Successive changes to a nanobody against a DUF4864 domain-containing protein

The target is the DUF4864 domain-containing protein from Hwanghaeella grinnelliae.

Target sequence: MRKRPRPGPFSVPVDEKGKVMTRIPAFSRLHAPTLTILILAACLAGLPRAGQAQTAEQQAAIVTVIESQLNAFRRNDGPGAYGFAAPNIRTIFPTAEVFMDMVRGGYGFLIDPAAVEFLDVRAKGGDLYQAVRVIDRDGKRRIAIYQMERQEDGTWKIAAVYITEDPDAAV

Starting binder, a nanobody, with both chains numbered sequentially: QVQLQESGGGLVQPGGSLRLSCAASGSISSLNMVGWYRQAPGKQREPVAISLNEDLTYYAEPVKGRFTISRDNAQNKVYLQMNSLKPEDTAVYYCWLFNFSSIKLSWGQGTQVTVSS

A model of the two together, with the target as the first chain:
Amino acid sequence: MRKRPRPGPFSVPVDEKGKVMTRIPAFSRLHAPTLTILILAACLAGLPRAGQAQTAEQQAAIVTVIESQLNAFRRNDGPGAYGFAAPNIRTIFPTAEVFMDMVRGGYGFLIDPAAVEFLDVRAKGGDLYQAVRVIDRDGKRRIAIYQMERQEDGTWKIAAVYITEDPDAAV
Amino acid sequence: QVQLQESGGGLVQPGGSLRLSCAASGSISSLNMVGWYRQAPGKQREPVAISLNEDLTYYAEPVKGRFTISRDNAQNKVYLQMNSLKPEDTAVYYCWLFNFSSIKLSWGQGTQVTVSS
Repeated sequence: MRKRPRPGPFSVPVDEKGKVMTRIPAFSRLHAPTLTILILAACLAGLPRAGQAQTAEQQAAIVTVIESQLNAFRRNDGPGAYGFAAPNIRTIFPTAEVFMDMVRGGYGFLIDPAAVEFLDVRAKGGDLYQAVRVIDRDGKRRIAIYQMERQEDGTWKIAAVYITEDPDAAV
Repeated sequence: QVQLQESGGGLVQPGGSLRLSCAASGSISSLNMVGWYRQAPGKQREPVAISLNEDLTYYAEPVKGRFTISRDNAQNKVYLQMNSLKPEDTAVYYCWLFNFSSIKLSWGQGTQVTVSS
């Protein structure tokens, strides 16, 4: 059994005040006394809950970004792939050439994988975390968790990729 | 878990030279990307030099031609030779290592470089 995911090279030292502690929404307060019946009816109708605040449009947008970067890897398009990296990544890997050397060295399984499957997505602290199952050409299965950061212009960039073993993989 | 420890910082006059050394607690090989970053007072940490996997080296523009990164895999060390130092080079210098196999980024504790008359 593998340990929980570890931060990848996309992670940078952060201000502990700014990114972790203040972003937990209180949307789970669905039990206000005056609205209990209406809240229960909304839950029975299958509406998205406050703790799952991403929209279908946002999820489609981040899937498109991730797919576009994977396609850029397949085409050996370093500058294109680098264009999807968030500012924190660009600070650590200051050029497309440095970035692609990191990808080839540590994330080679993202370059032309045999299969990619988009799994659950979760919202946390203003970011979206998209789980992706990746199967490489040798059949090895991994879970890549993409931390997606929304930019000032409303577009999404990849701020981190956390790798762990696929819990459903045969061992 | 690779631990990194820098040494070789200090006070130097403008035009002088320093050689920073970074000792790694584990093996350094072609399966590692290594580099040096710096942080001046009131500034964000910035890359200085990065040794790429294919014998290519990144140097930040202000240090090109003056700084040279190298490594000694047999001794598990990374070096930064800093020549023609300027007051603008005053910063804390951090050794940095990315391990391709574990997908892990390690930082050293930093060593102060001060370029002053």

No measured affinity supports any judgement made here; the structures and the outcomes alike were computed.

Variant 1. The first mutation was Met33 to Val in CDR1 of the binder. In the reference, meaning the best design so far and here the starting one, Met33 rested against the target's Phe93, Val98, Asp101 and Met102. The variant was likely a much poorer binder than the reference, which therefore stayed in place. The model gave no trustworthy placement for Val33, so its contacts cannot be read. Valine is shorter than methionine, and may simply have filled less of this largely hydrophobic site.

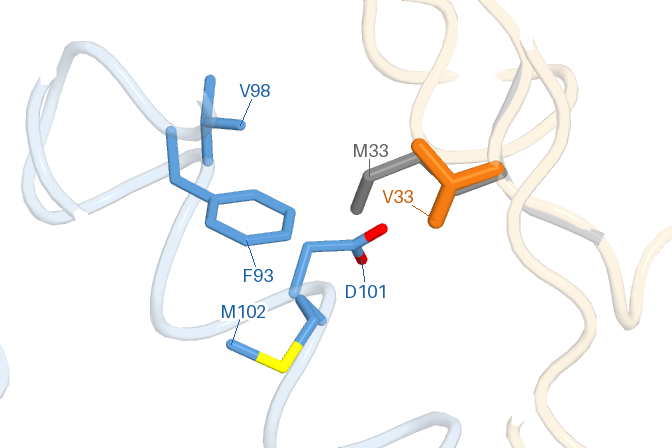
Met33 to Val, laid onto the earlier design's pose, with the old side chain in gray, the new one in orange and the target's Phe93, Val98, Asp101 and Met102 in blue. Throughout, dashed lines are the polar contacts of just the one model drawn; only those that persist from model to model count as bonds in the text.

Variant 2. The same binder position was then changed from Met33 to Leu, again starting from the original design and its four contacts with Phe93, Val98, Asp101 and Met102. This mutation was expected to weaken binding, though not as severely as valine, and the reference was kept. Leu33 still touched the target's Met102 but no longer met the other three residues. Leucine is also hydrophobic, so the loss probably reflects its shorter side chain rather than any change in polarity.

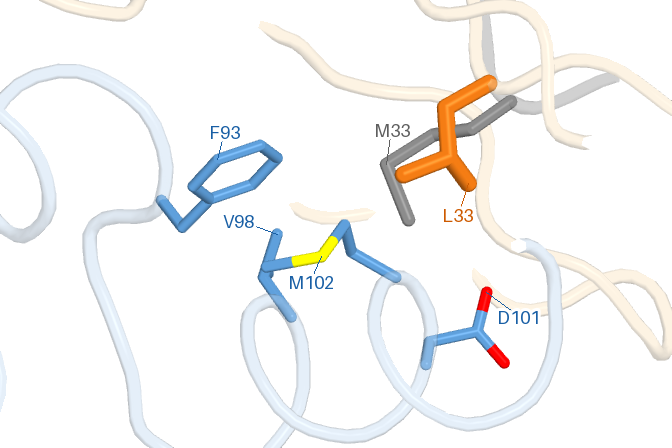
Met33 to Leu, shown with the target's Phe93, Val98, Asp101 and Met102.

Variant 3. Attention moved to CDR2 with Tyr58 to Leu. The binder's Tyr58 had lain against Pro94 and Thr95 in a target loop and Val98 in the neighboring helix. The mutation made predicted binding much weaker, and it was not carried forward. The position of Leu58 was too uncertain to interpret. Leucine is hydrophobic but has no aromatic ring, which may be what this spot lacked.

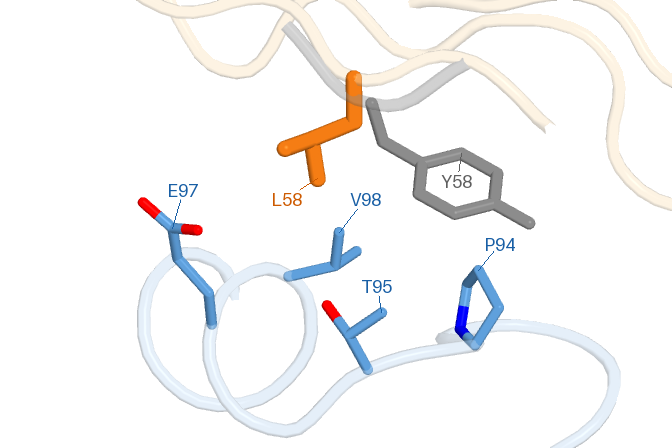
Tyr58 to Leu, laid onto the earlier design's pose, with the target's Pro94, Thr95, Glu97 and Val98.

Variant 4. In CDR3, the mutation was Phe98 to Met. The binder's Phe98 had packed against the target's Pro9 and Met102. The predicted affinity conferred by methionine trailed that of the reference, so phenylalanine was retained. No reliable pose emerged for Met98. Methionine keeps the hydrophobic character and a fair length but gives up the flat ring, a plausible source of the loss.

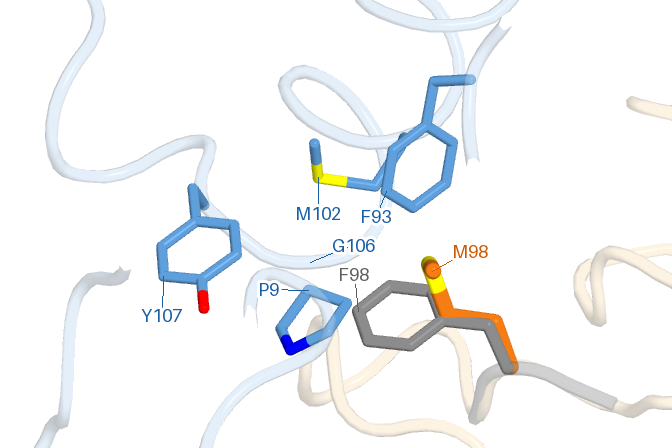
Phe98 to Met, laid onto the earlier design's pose, with the target's Pro9, Phe93, Met102, Gly106 and Tyr107.

Variant 5. Two residues further along CDR3, Phe100 was changed to Ser. The binder's Phe100 had covered Gly105 and Gly106 of the target. With this mutation, binding would probably have been badly compromised, and the reference was unchanged. Ser100 could not be placed with confidence. Serine is small and polar, so it likely offered little to replace the broad hydrophobic surface of phenylalanine.

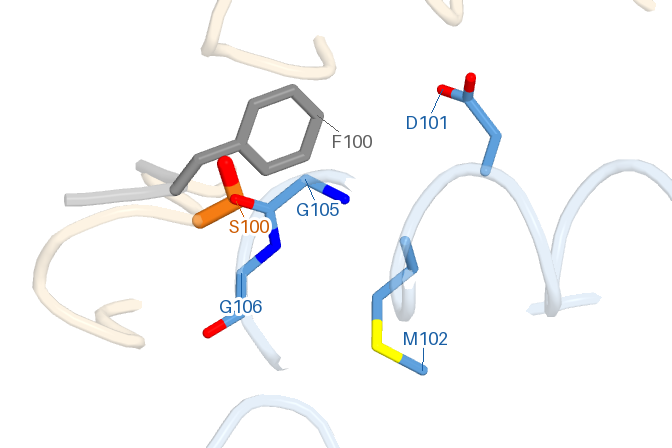
Phe100 to Ser, laid onto the earlier design's pose, with the target's Asp101, Met102, Gly105 and Gly106.

Variant 6. Phe98 was tested again, this time as Leu. The residue being replaced was the same CDR3 phenylalanine that had touched the target's Pro9 and Met102. The complex was predicted to form far less readily, and Phe98 remained in the reference. The model did not settle on a dependable position for Leu98. As with methionine, a hydrophobic side chain without a ring seems to have been a poor substitute.

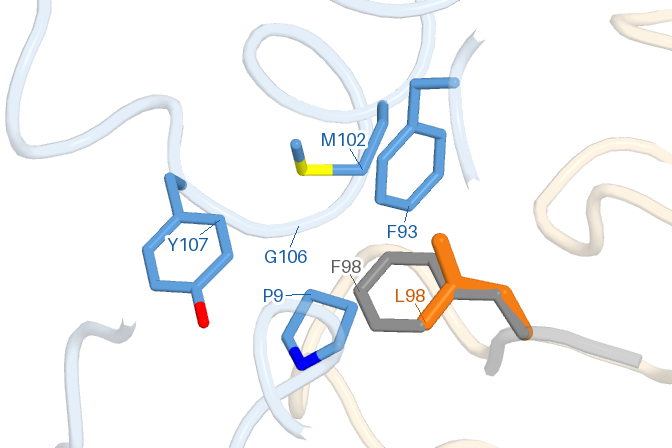
Phe98 to Leu, laid onto the earlier design's pose, with the target's Pro9, Phe93, Met102, Gly106 and Tyr107.

Variant 7. Three mutations came together: Glu54 to Thr and Tyr58 to Trp in CDR2, and Phe100 to Val in CDR3. Glu54 had no steady contact with the target, Tyr58 met Pro94, Thr95 and Val98, and Phe100 met Gly105 and Gly106. The triple variant was likely a poorer binder than the reference, and none of its changes was kept. The binder shifted on the target. Trp58 retained only Val98, Val100 made slight contact with Tyr107, and Thr54 still had no steady partner. Elsewhere, Met33 lost Asp101 and Phe98 lost Pro9. The blame cannot be divided among the three.

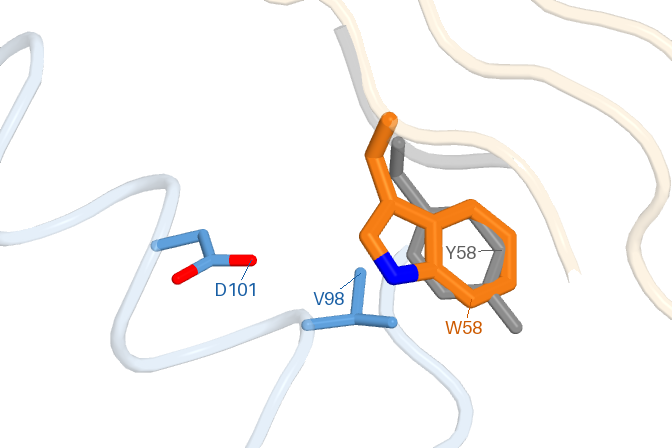
Tyr58 to Trp from the triple variant, with the old binder laid onto the new pose and the target's Val98 and Asp101 drawn.

Variant 8. Phe100 was next changed to Trp on its own, replacing the side chain that lay over the target's Gly105 and Gly106. This mutation was expected to weaken binding severely, and the reference stood. Trp100 had no dependable placement. Tryptophan is aromatic like phenylalanine but larger, so its extra bulk may have been hard to accommodate.

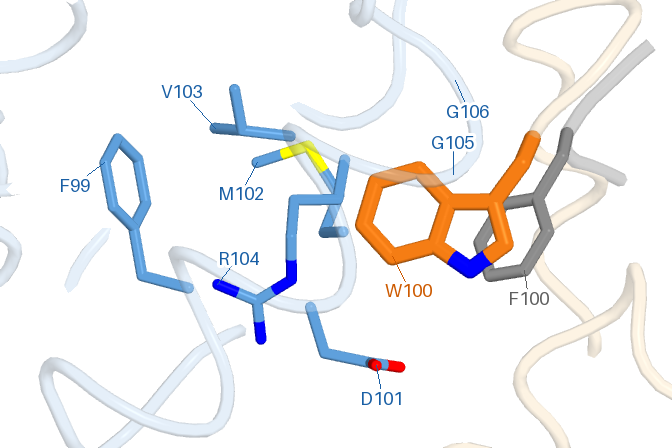
Phe100 to Trp, laid onto the earlier design's pose, with the target's Phe99, Asp101, Met102, Val103, Arg104, Gly105 and Gly106.

Variant 9. Tyr58 to Ile followed in CDR2, where the binder's tyrosine had contacted the target's Pro94, Thr95 and Val98. The mutation made predicted binding much weaker, so Tyr58 was kept. Ile58, like Leu58 before it, was not confidently placed. Both replacements are hydrophobic and both lack an aromatic ring, which fits the idea that greasiness alone was not enough here.

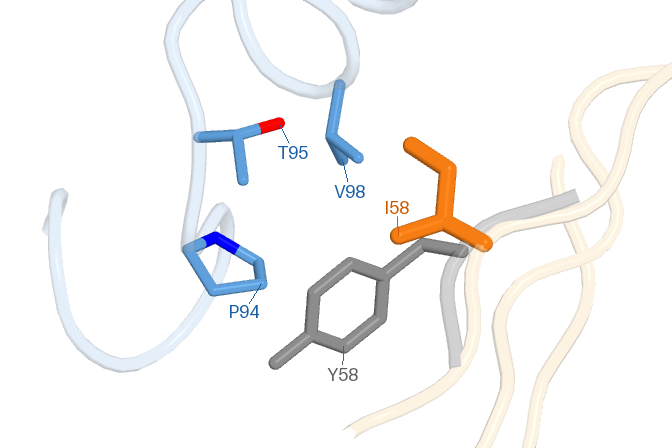
Tyr58 to Ile, laid onto the earlier design's pose, with the target's Pro94, Thr95 and Val98.

Variant 10. Also in CDR2, Leu56 was changed to Arg. The binder's Leu56 had made only marginal contact with the target's Glu97. The predicted affinity conferred by arginine exceeded that of the reference, and this variant became the new reference. Arg56 packed against Glu97 and formed salt bridges with Glu97 and Asp101, although it also sat near the like-charged Arg104. The binder shifted, and Phe98 lost Pro9. Attraction between the positive arginine and the two acidic residues probably outweighed those costs.

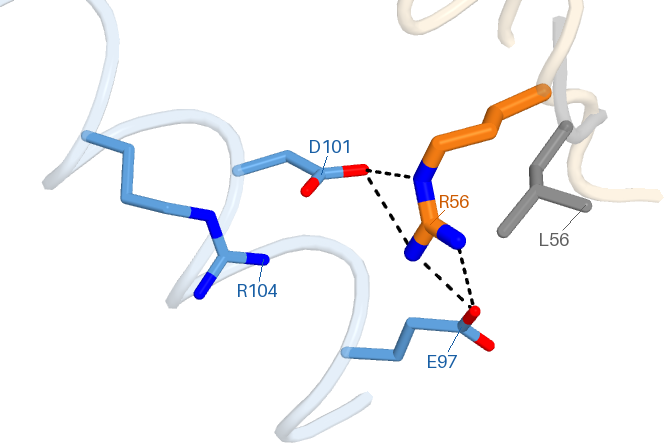
Leu56 to Arg, shown with the target's Glu97, Asp101 and Arg104.

Variant 11. With Arg56 in place, the CDR3 residue Ile103 was changed to Arg. In this reference the binder's Ile103 had touched Tyr107 and Ile163 of the target. With the mutation, binding would probably have been improved, and Arg103 was carried forward alongside Arg56. The pose moved again. Arg103 kept both earlier contacts, added Gly106 and Phe109, and made a side-chain hydrogen bond to the backbone of Gly106. A longer side chain that can also hydrogen-bond plausibly explains the gain.

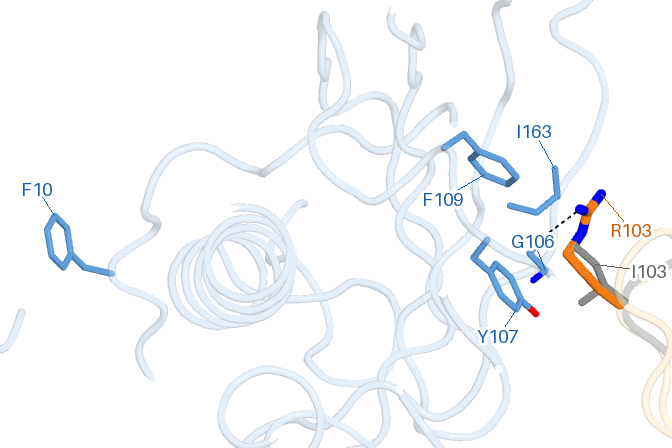
Ile103 to Arg, shown with the target's Phe10, Gly106, Tyr107, Phe109 and Ile163.

Variant 12. Phe100 to Ile was tried in the design carrying both arginines, where Phe100 still lay against the target's Gly105 and Gly106. The complex was predicted to form far less readily, and the reference did not change. Ile100 kept Gly105 but lost Gly106. Isoleucine is hydrophobic but smaller than phenylalanine and not aromatic, so it probably covered less of the glycine surface.

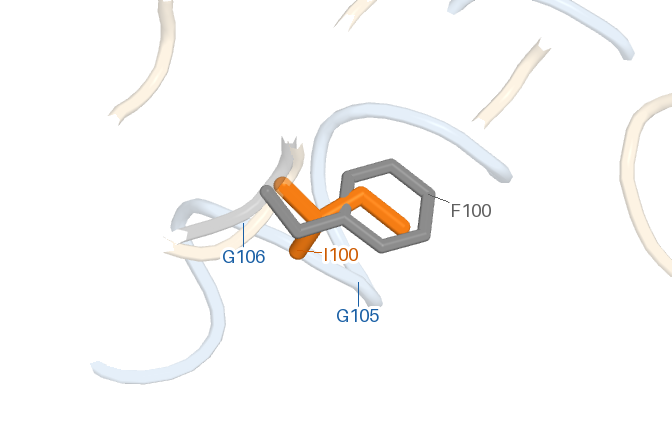
Phe100 to Ile, with the old binder laid onto the new pose and the target's Gly105 and Gly106 drawn.

Variant 13. The same CDR3 residue was then changed from Phe100 to Pro, with the same two target glycines at stake. The variant was likely a poorer binder than the reference, and it was set aside. Pro100 touched Gly105 alone, much as isoleucine had. Its small side chain may account for the loss, but the contacts do not explain why the predicted penalty was milder than for isoleucine.

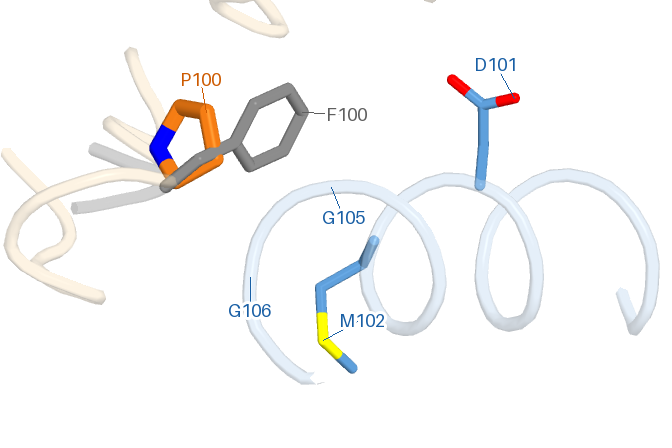
Phe100 to Pro, shown with the target's Asp101, Met102, Gly105 and Gly106.

Variant 14. Phe100 to Lys put a positive charge where the phenylalanine had met Gly105 and Gly106 of the target. This mutation was expected to leave binding about as it was, so the reference kept its phenylalanine. Lys100 held on to Gly105 and formed a salt bridge with Asp101. Met33 gained Val98 and Asp101, and Leu52 gained Glu97, while Leu105 lost Ile92. The new charge pairing may roughly have offset the lost aromatic contact.

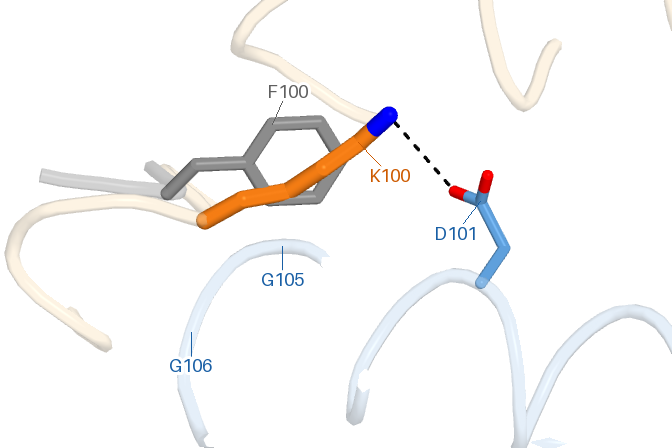
Phe100 to Lys, with the old binder laid onto the new pose and the target's Asp101, Gly105 and Gly106 drawn.

Variant 15. Three mutations were combined: Leu52 to Tyr and Asn53 to Ser in CDR2, and Leu105 to Gln in CDR3. In the reference, Leu52 packed against the target's Val98 and Asp101, Asn53 had no steady contact, and Leu105 packed against Ile92. Together they made predicted binding stronger, and all three were kept. Tyr52 added packing and a hydrogen bond to Glu97. Ser53 hydrogen-bonded to Asp101 through both its backbone and its side chain. Gln105 only grazed Ile92. Met33 and Ile50 each gained Val98, and Phe98 gained Phe93. The added polar contacts in CDR2 are a likely contributor, but the three mutations were never separated.

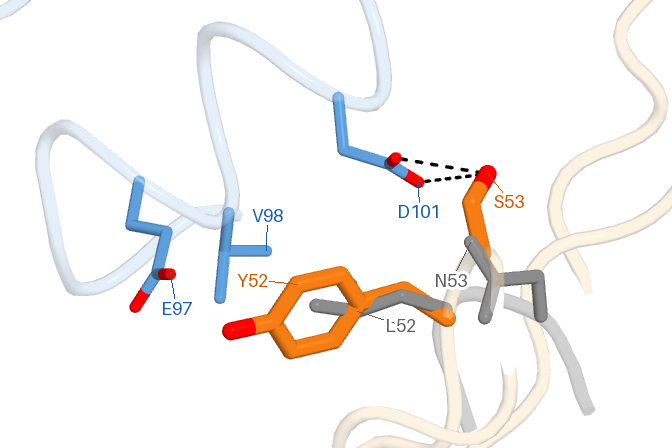
Leu52 to Tyr and Asn53 to Ser, shown with the target's Glu97, Val98 and Asp101.

This last variant was the best design overall, predicted to bind far better than the starting one. It carried Leu52 to Tyr, Asn53 to Ser, Leu56 to Arg, Ile103 to Arg and Leu105 to Gln.

Final binder sequence: QVQLQESGGGLVQPGGSLRLSCAASGSISSLNMVGWYRQAPGKQREPVAISYSEDRTYYAEPVKGRFTISRDNAQNKVYLQMNSLKPEDTAVYYCWLFNFSSRKQSWGQGTQVTVSS

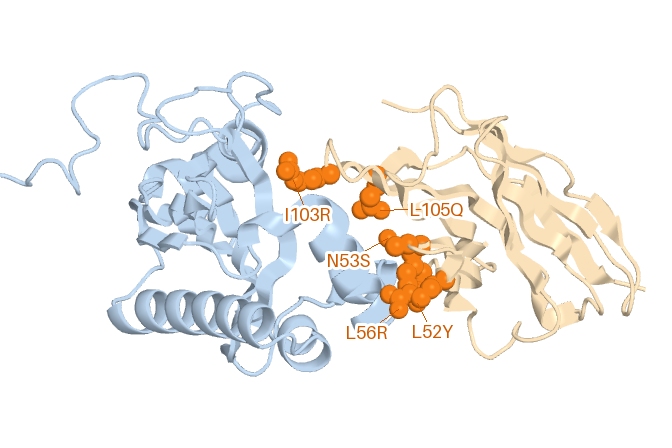
The whole final complex, with the target in pale blue, the binder in pale orange and the side chains that differ from the start as orange spheres.

The predictions favor a binder that joins a hydrophobic core to well-placed polar and positive groups. In the core, position 33 favored methionine over the shorter valine and leucine. Position 58 favored tyrosine over leucine and isoleucine; tryptophan was seen only in a losing combination, so its own effect is unknown. Position 98 favored phenylalanine over methionine and leucine.

Position 100, facing Gly105 and Gly106, was demanding. Serine, tryptophan, isoleucine and proline all lost ground, valine did so only in company, and lysine merely matched phenylalanine, probably by reaching Asp101.

Around that core, the target's acidic Glu97 and Asp101 appear to want a positive or hydrogen-bonding partner. Arginine at 56 supplied one, and tyrosine at 52 with serine at 53 may have added more. Arginine at 103 suited the surface around Gly106, Tyr107, Phe109 and Ile163, even with the target's Arg142 nearby. What the predictions advise against is trimming the core's large side chains, or assuming that any hydrophobic residue can stand in for an aromatic one.